The target is the bacterial large ribosomal subunit protein uL24: MSKIKAGDEVVVIAGNERGTRAKVLQVISSKDRVLLEGVNKRKHHEKPRSESEPGGIIEREAPIHLSNVMLASRYDSKVANK

The starting binder is a nanobody, numbered sequentially along its chain: QVQLVETGGGLVQPGGSLRLSCTASGFTISGYYLTWYRQAPGKQRELVAVIFYDDGRINYTDSVRGRFTISRDNTKNMVYLQMNSLKPEDTAVYYCNVSSLSSWGQGTQVTVSS

Computed backbone of the complex, before any changes:
């Protein structure tokens, strides 16, 4: 778990997205959380900033707890053994 | 229609520099995480860098940390990757992506060779 870093591939092992493979975008060590590309998307109301940044409702990933993920290599080894 | 177009690749000697650009169309990049990926022949596509929307956080994979710089310009709807101290191992097709969009462009080839 402490070996997980940006660029690693993990498998979500708990919750609604169990079984999903994803790339790690960032580890938030202070909160034991990880941001995964394509996982735990939530709607966010983005405030307007300028004409080129008009805002609106967008979807983007929110962090999930590190206990809910496993390195894909470790996960695959467990499935492959036996 | 969401589209991402990568430019700026080329042939460069080891130790050289290149600046990649990614132009987004069909949507506004503000509020999204922006990423660069690369794929070398025979390998899986790997993450290179990510730039966040809210606090300017940036993360790099260990292999490029200290050599590459990701940046964004929300007003021009563009993402950049400044690549310095290039190594032969950096040879790959480079792709940008906006958060979890499933669309990929053609990418831009970077070749580091003497």
């Amino acid at each position: 778990m402490s070996k997980i870093k940006a660029g690693d591939e993990v498998v979500v092992i708990a919750g609604n997205e169990r079984g999903t493979r994803a790339k790690v975008l960032q580890v938030i060590s202070s909160k034991d959380r990880v941001l995964l590309e394509g996982v735990n998307k939530r709607k966010h109301h983005e405030k307007p900033r300028s004409e080129s940044e008009p805002g609106g409702i967008i979807e983007r990933e929110a962090p999930i707890h590190l206990s809910n993920v496993m390195l894909a290599s470790r996960y695959d080894s467990k499935v492959a053994n036996k | 229609q969401v589209q991402l177009v990568e430019t700026g690749g080329g042939l460069v000697q080891p130790g050289g520099s290149l600046r990649l650009s990614c132009t987004a169309s069909g949507f506004t990049i503000s509020g999204y995480y922006l990423t660069w990926y690369r794929q070398a022949p025979g390998k899986q596509r790997e993450l290179v860098a990510v730039i966040f929307y809210d606090d300017g956080r940036i993360n790099y994979t260990d292999s490029v940390r200290g050599r590459f710089t990701i940046s964004r310009d929300n007003t021009k709807n563009m993402v950049y990757l400044q690549m310095n101290s290039l190594k032969p191992e950096d040879t790959a097709v480079y792709y940008c992506n906006v958060s979890s969009l499933s669309s990929w462009g053609q990418g831009t080839q970077v070749t580091v060779s003497s």

The site spans several target strands and nearby loops. Hydrophobic Leu25, Leu35 and Ile58 lie among charged residues, including Glu37, Glu53, Arg60 and Glu61, and the nanobody meets them with all three CDR loops and part of its framework. Every structure and effect described here is computed by a prediction model, not measured.

In the first round, is the predicted effect on affinity of aspartate in place of Gly31, together with asparagine in place of Tyr33, positive, negative, or null? Strongly negative. In the starting CDR1, the Gly31 backbone hydrogen bonds to target Arg60, and Tyr33 rests against target Leu25, Leu35 and Glu61. The variant has no reliable docked position, so its contacts cannot be read. Losing a ring beside the leucines could be costly, as could giving position 31 a side chain, but the pairing hides which matters. The starting design remains the running best.

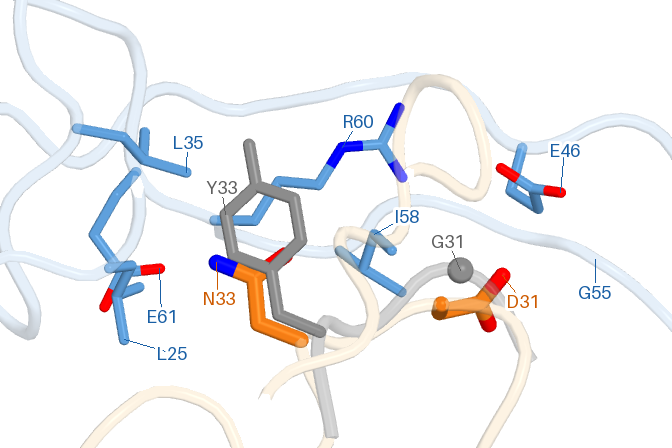
Aspartate 31 and asparagine 33, overlaid on the earlier pose near target Leu25, Leu35, Arg60 and Glu61, with old side chains gray, new ones orange and target residues blue. These views use one predicted model apiece and draw its polar contacts as dashes; the description keeps to bonds found in a majority of the models.

What is the call on arginine in place of Ser30: keep, cut, or indifferent? Keep; predicted binding improves. This CDR1 serine merely touches target Glu53, whereas arginine forms a salt bridge with it and lies against target Arg49. The new charge pairing appears to outweigh both the nearby positive charge and the loss of binder Asn74's hold on Glu53. Arg30 joins the running best.

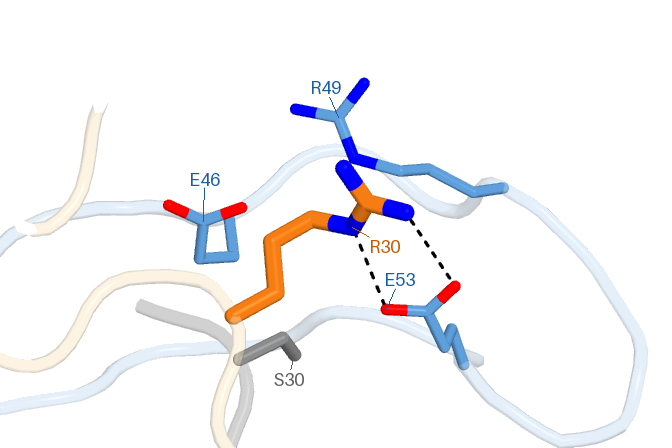
Arginine in place of Ser30, with target Glu46, Arg49 and Glu53.

Does aspartate in place of Gly31, with leucine in place of Phe52, hurt the binder's predicted binding? Yes, it does. Asp31 keeps the backbone bond to target Arg60 but presses against target Ile58 and Glu46, putting two negative charges close together. In CDR2, Phe52 lies against target Gln26, while the smaller leucine only grazes target Leu35. Repulsion and lost packing are both plausible causes, and neither replacement is kept.

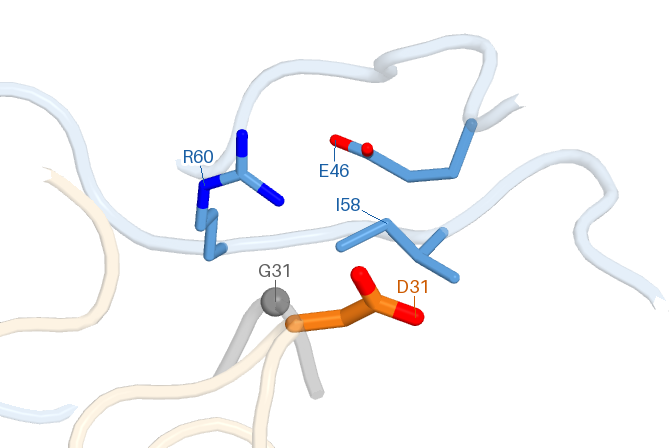
Aspartate in place of Gly31, with target Glu46, Ile58 and Arg60.

Does glutamine in place of Gly31 do anything to modelled binding at all? Yes, it weakens it. Like aspartate, glutamine preserves the bond to target Arg60 and reaches target Glu46 and Ile58. Since it is uncharged, repulsion cannot be the whole problem at this position. A side chain may crowd the spot, or the loop may need a backbone shape that glycine adopts more easily. Gly31 stays.

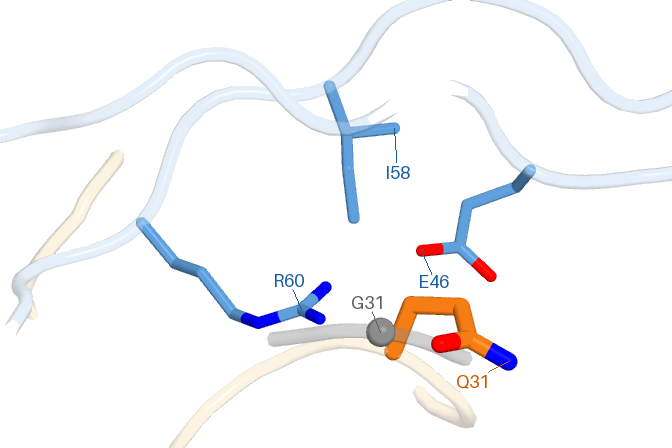
Glutamine in place of Gly31, with target Glu46, Ile58 and Arg60.

Briefly, what does aspartate in place of Ser100 do to predicted binding? It impairs it severely. In the running best, this CDR3 residue hydrogen bonds to target Lys41, Glu59 and Glu61, with backbone atoms involved throughout, and touches target Arg60. The model cannot place the variant with confidence. A likely reason is that a carboxylate is unwelcome so close to the target's glutamates, and the replacement is dropped.

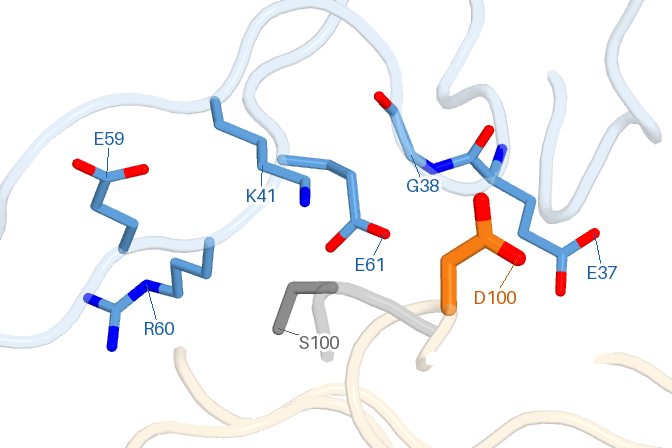
Aspartate in place of Ser100, overlaid on the earlier pose near target Glu37, Lys41, Glu59, Arg60 and Glu61.

How is predicted binding affected by serine in place of Thr28 plus histidine in place of Tyr33? Positively. Both sit in CDR1. Thr28 rests on target Glu53, and serine only brushes that residue and target Ser52. Histidine retains tyrosine's packing against target Leu35, Arg60 and Glu61 and adds a hydrogen bond to the Glu61 backbone. Elsewhere, binder Arg57 gains a bond to target Gln26. A compact ring that can both pack and bond seems well suited to this mixed surface, but neither replacement is tested alone, so the credit is shared. Both are carried forward.

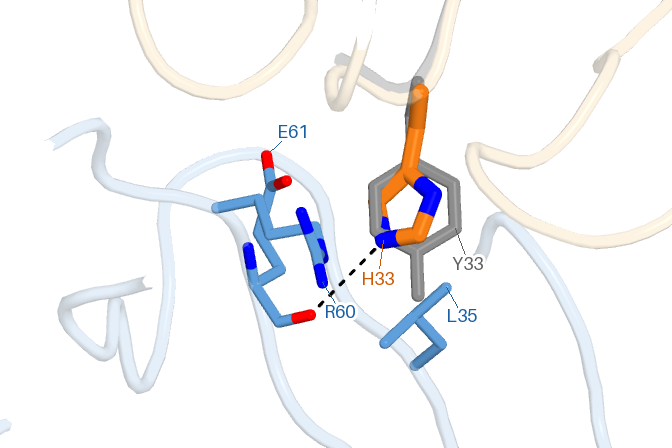
Histidine in place of Tyr33, with target Leu35, Arg60 and Glu61.

Is the computed effect of tryptophan in place of Tyr53 positive, negative, or null? Essentially null. Either CDR2 ring lies against target Arg60, and aromatic faces generally suit arginine's flat, charged end. Small contacts shift elsewhere, including loss of the bond from binder Arg57 to target Gln26, with no clear net effect. The running best keeps Tyr53.

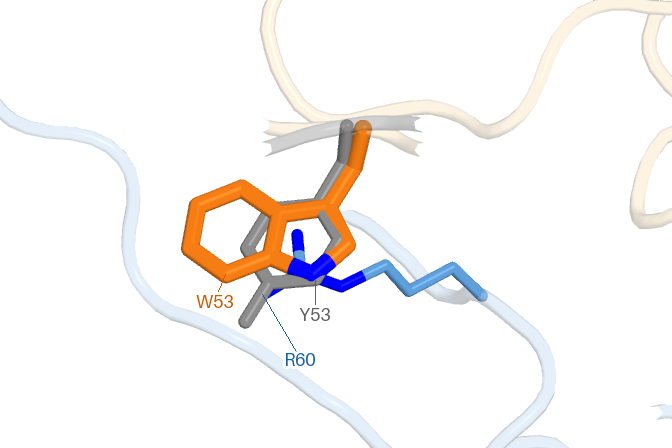
Tryptophan in place of Tyr53, with target Arg60.

Keep, cut, or indifferent: phenylalanine in place of both Tyr32 and Tyr53? Indifferent; predicted binding is flat. Position 32, in CDR1, still packs against target Ile58, and position 53 against target Arg60. Each replacement removes only a hydroxyl, which suggests that the rings do the useful work. The tyrosines remain.

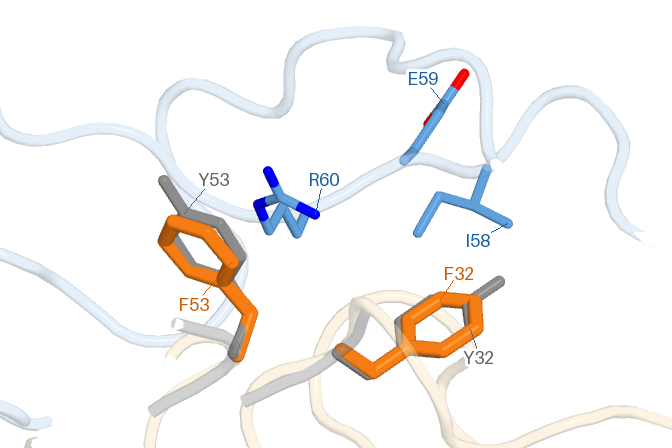
Phenylalanine in place of Tyr32 and Tyr53, with target Ile58, Glu59 and Arg60.

Does glutamine in place of Gly31 hurt modelled binding now that Ser28 and His33 are present? Yes, and by a large margin. Glutamine again meets target Glu46 and Ile58 while its backbone holds target Arg60. Binder Ser28 gains a bond to target Glu53, and binder Ser100 loses its packing on target Lys41. These modest shifts do not explain the size of the drop, though its direction again favors glycine, which stays.

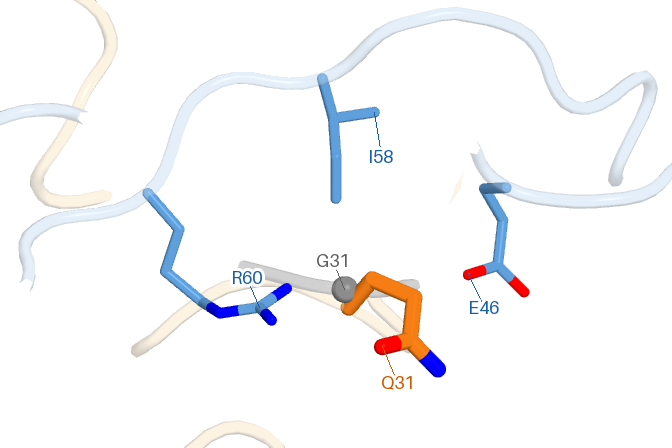
Glutamine in place of Gly31, beside target Glu46, Ile58 and Arg60.

Does aspartate in place of Tyr32 make any difference to predicted binding? Yes, it weakens it greatly. The tyrosine ring covers target Ile58, and without it no dependable complex emerges. A short, charged side chain is presumably a poor partner for isoleucine, especially with target Glu59 nearby. This round leaves the running best unchanged.

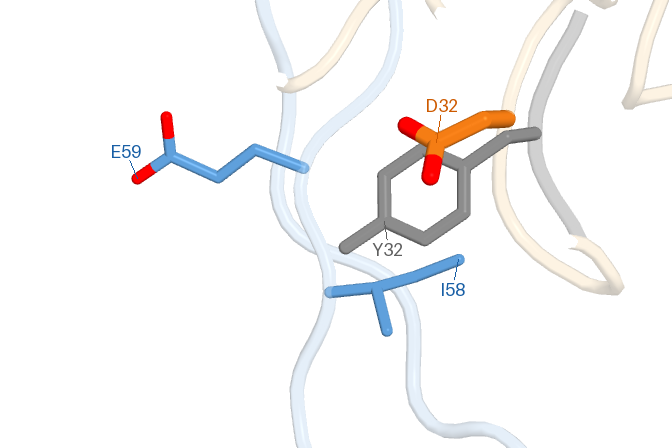
Aspartate in place of Tyr32, overlaid on the earlier pose near target Ile58 and Glu59.

In brief, what does lysine in place of Ser99 mean for expected binding? It impairs it. This CDR3 serine sits against target Glu37 and hydrogen bonds to target Glu61, so a positive charge might look attractive. Yet lysine pairs with neither and makes only glancing contact with target Lys41, while neighboring binder Ser100 loses its bonds to target Lys41 and Glu59. The long side chain may not fit where serine does, and it is not kept.

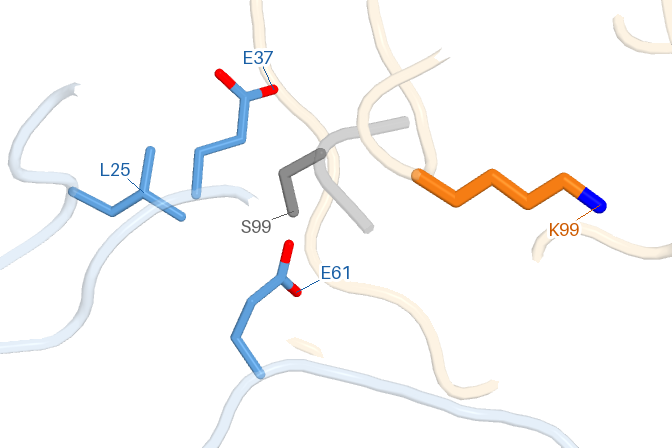
Lysine in place of Ser99, with target Leu25, Glu37 and Glu61.

How does glutamate in place of the binder's own Ile58 affect predicted binding? Positively. Neither the old nor the new side chain at this CDR2 position makes steady contact with the target, so the contacts do not explain the gain. An indirect effect on the loop or on overall charge is possible. Glu58 enters the running best.

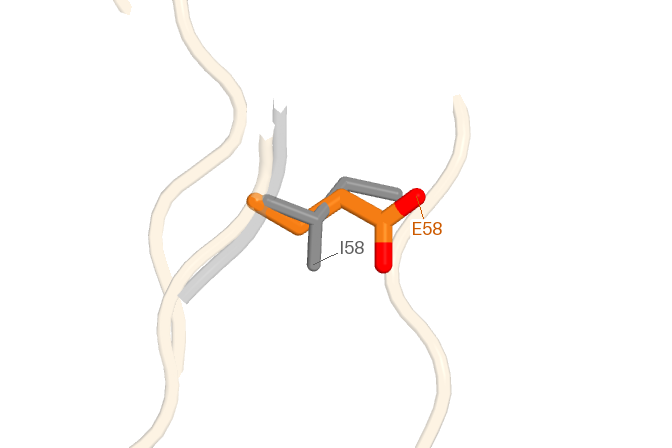
Glutamate in place of binder Ile58, with no target residue close enough to draw.

Is serine in place of Tyr32 positive, negative, or null for predicted affinity? Negative. Serine scarcely reaches target Ile58, which the tyrosine covers, and over in CDR3, binder Ser100 loses its bonds to target Lys41, Glu59 and Glu61. Taken with the phenylalanine and aspartate rounds, this suggests that position 32 needs a broad, nonpolar face against the isoleucine. Tyr32 stays.

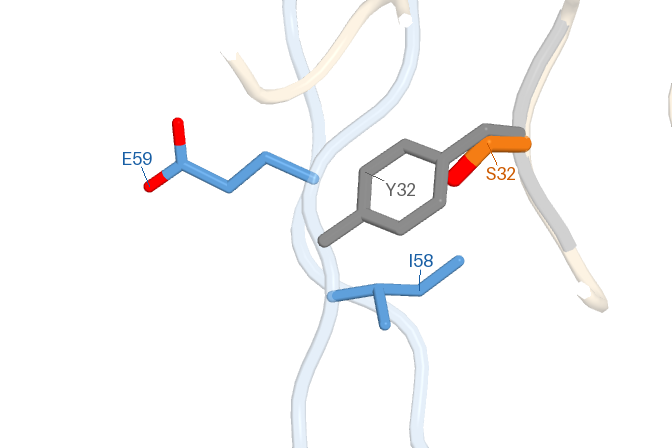
Serine in place of Tyr32, with target Ile58 and Glu59.

What is the call on tryptophan in place of Tyr53, this time alongside binder Glu58? Indifferent; modelled binding holds about level. Tryptophan takes over the packing against target Arg60, and nothing else changes notably. The larger ring seems to offer the arginine no more than tyrosine does, so it is not adopted.

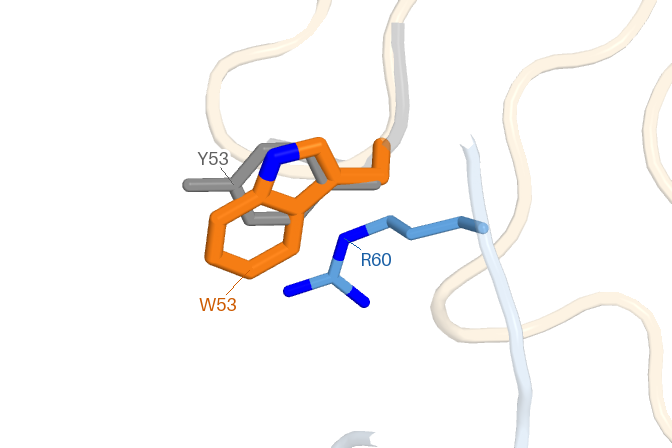
Tryptophan in place of Tyr53, beside target Arg60.

Does glutamine in place of Gly31, combined with tryptophan in place of Tyr53, hurt predicted binding? Yes, it hurts. Gln31 touches target Ile58 and keeps the backbone bond to target Arg60, against which Trp53 also packs. Added contacts from binder Ser28 to target Glu53 and from binder Asp62 to target Lys5 do not compensate. Because tryptophan alone is neutral in this same design, glutamine is the likely cause. Neither is kept.

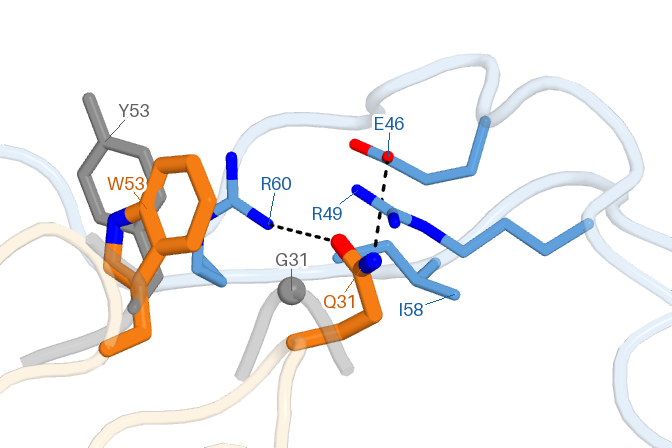
Glutamine in place of Gly31 and tryptophan in place of Tyr53, with target Glu46, Arg49, Ile58 and Arg60.

Does isoleucine in place of Ser100 do anything to computed binding? Yes, it strengthens it. Serine's bonds to target Lys41, Glu59 and Glu61 disappear, and isoleucine only skims Glu59. Binder Ser99 also lets go of target Glu37 and Glu61, while binder Thr35 gains a hydrogen bond to Glu37. The interface may settle into a better arrangement, but the contacts, mostly losses, give no clear explanation. They do suggest that serine's bonds here are dispensable. Ile100 is carried forward.

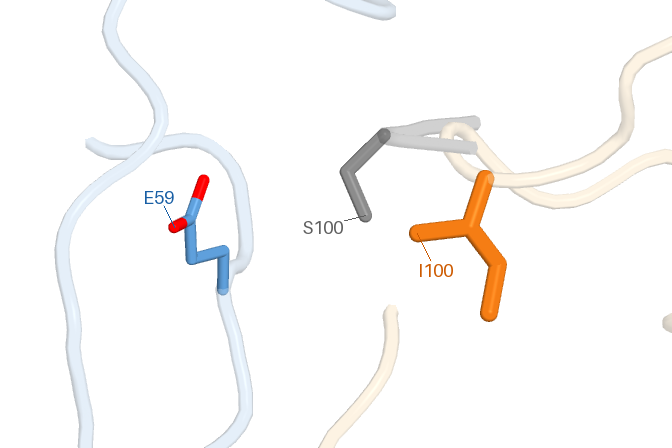
Isoleucine in place of Ser100 near target Glu59, with the old binder overlaid on the new pose.

The best design overall carries Ser28, Arg30, His33, Glu58 and Ile100, and is predicted to bind far better than the start, with a confidently modelled interface: QVQLVETGGGLVQPGGSLRLSCTASGFSIRGYHLTWYRQAPGKQRELVAVIFYDDGRENYTDSVRGRFTISRDNTKNMVYLQMNSLKPEDTAVYYCNVSILSSWGQGTQVTVSS

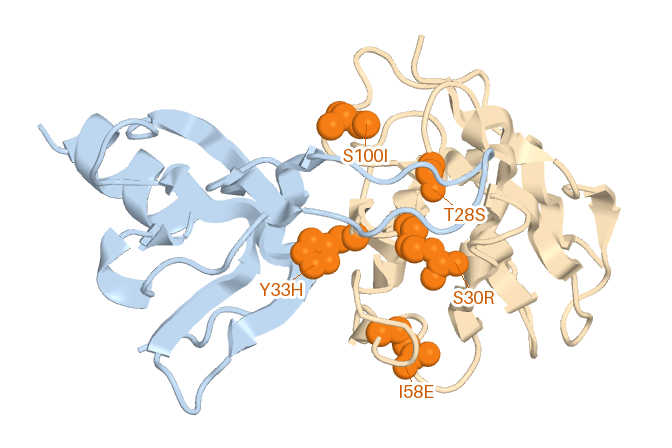
The whole final complex, with the target pale blue, the binder pale orange and side chains that differ from the start as orange spheres.

What, then, does this target want from a binder? The predictions favor a closely fitted CDR1: arginine at 30 to pair with target Glu53, glycine at 31 with its backbone bonded to target Arg60, and an aromatic ring at 32 over target Ile58. At 33 they favor a ring against target Leu35 and Glu61, with histidine's advantage seen only alongside Ser28. In CDR2, tyrosine, phenylalanine and tryptophan all appear to serve at 53 against target Arg60, and Phe52 is worth retaining against target Gln26 and Leu35, though it is only replaced as part of a pair.

The modelled interface also rests on positions never varied. Binder Leu47 and Val50 cover target Leu25, binder Asn59 bonds to that leucine's backbone, and binder Thr35, Tyr37 and Asn97 hydrogen bond to target Glu37. Glutamate at binder position 58 and isoleucine at 100 are favored for reasons the contacts leave open. The predictions argue against adding a side chain at 31, small polar residues at 32, lysine at 99 and aspartate at 100.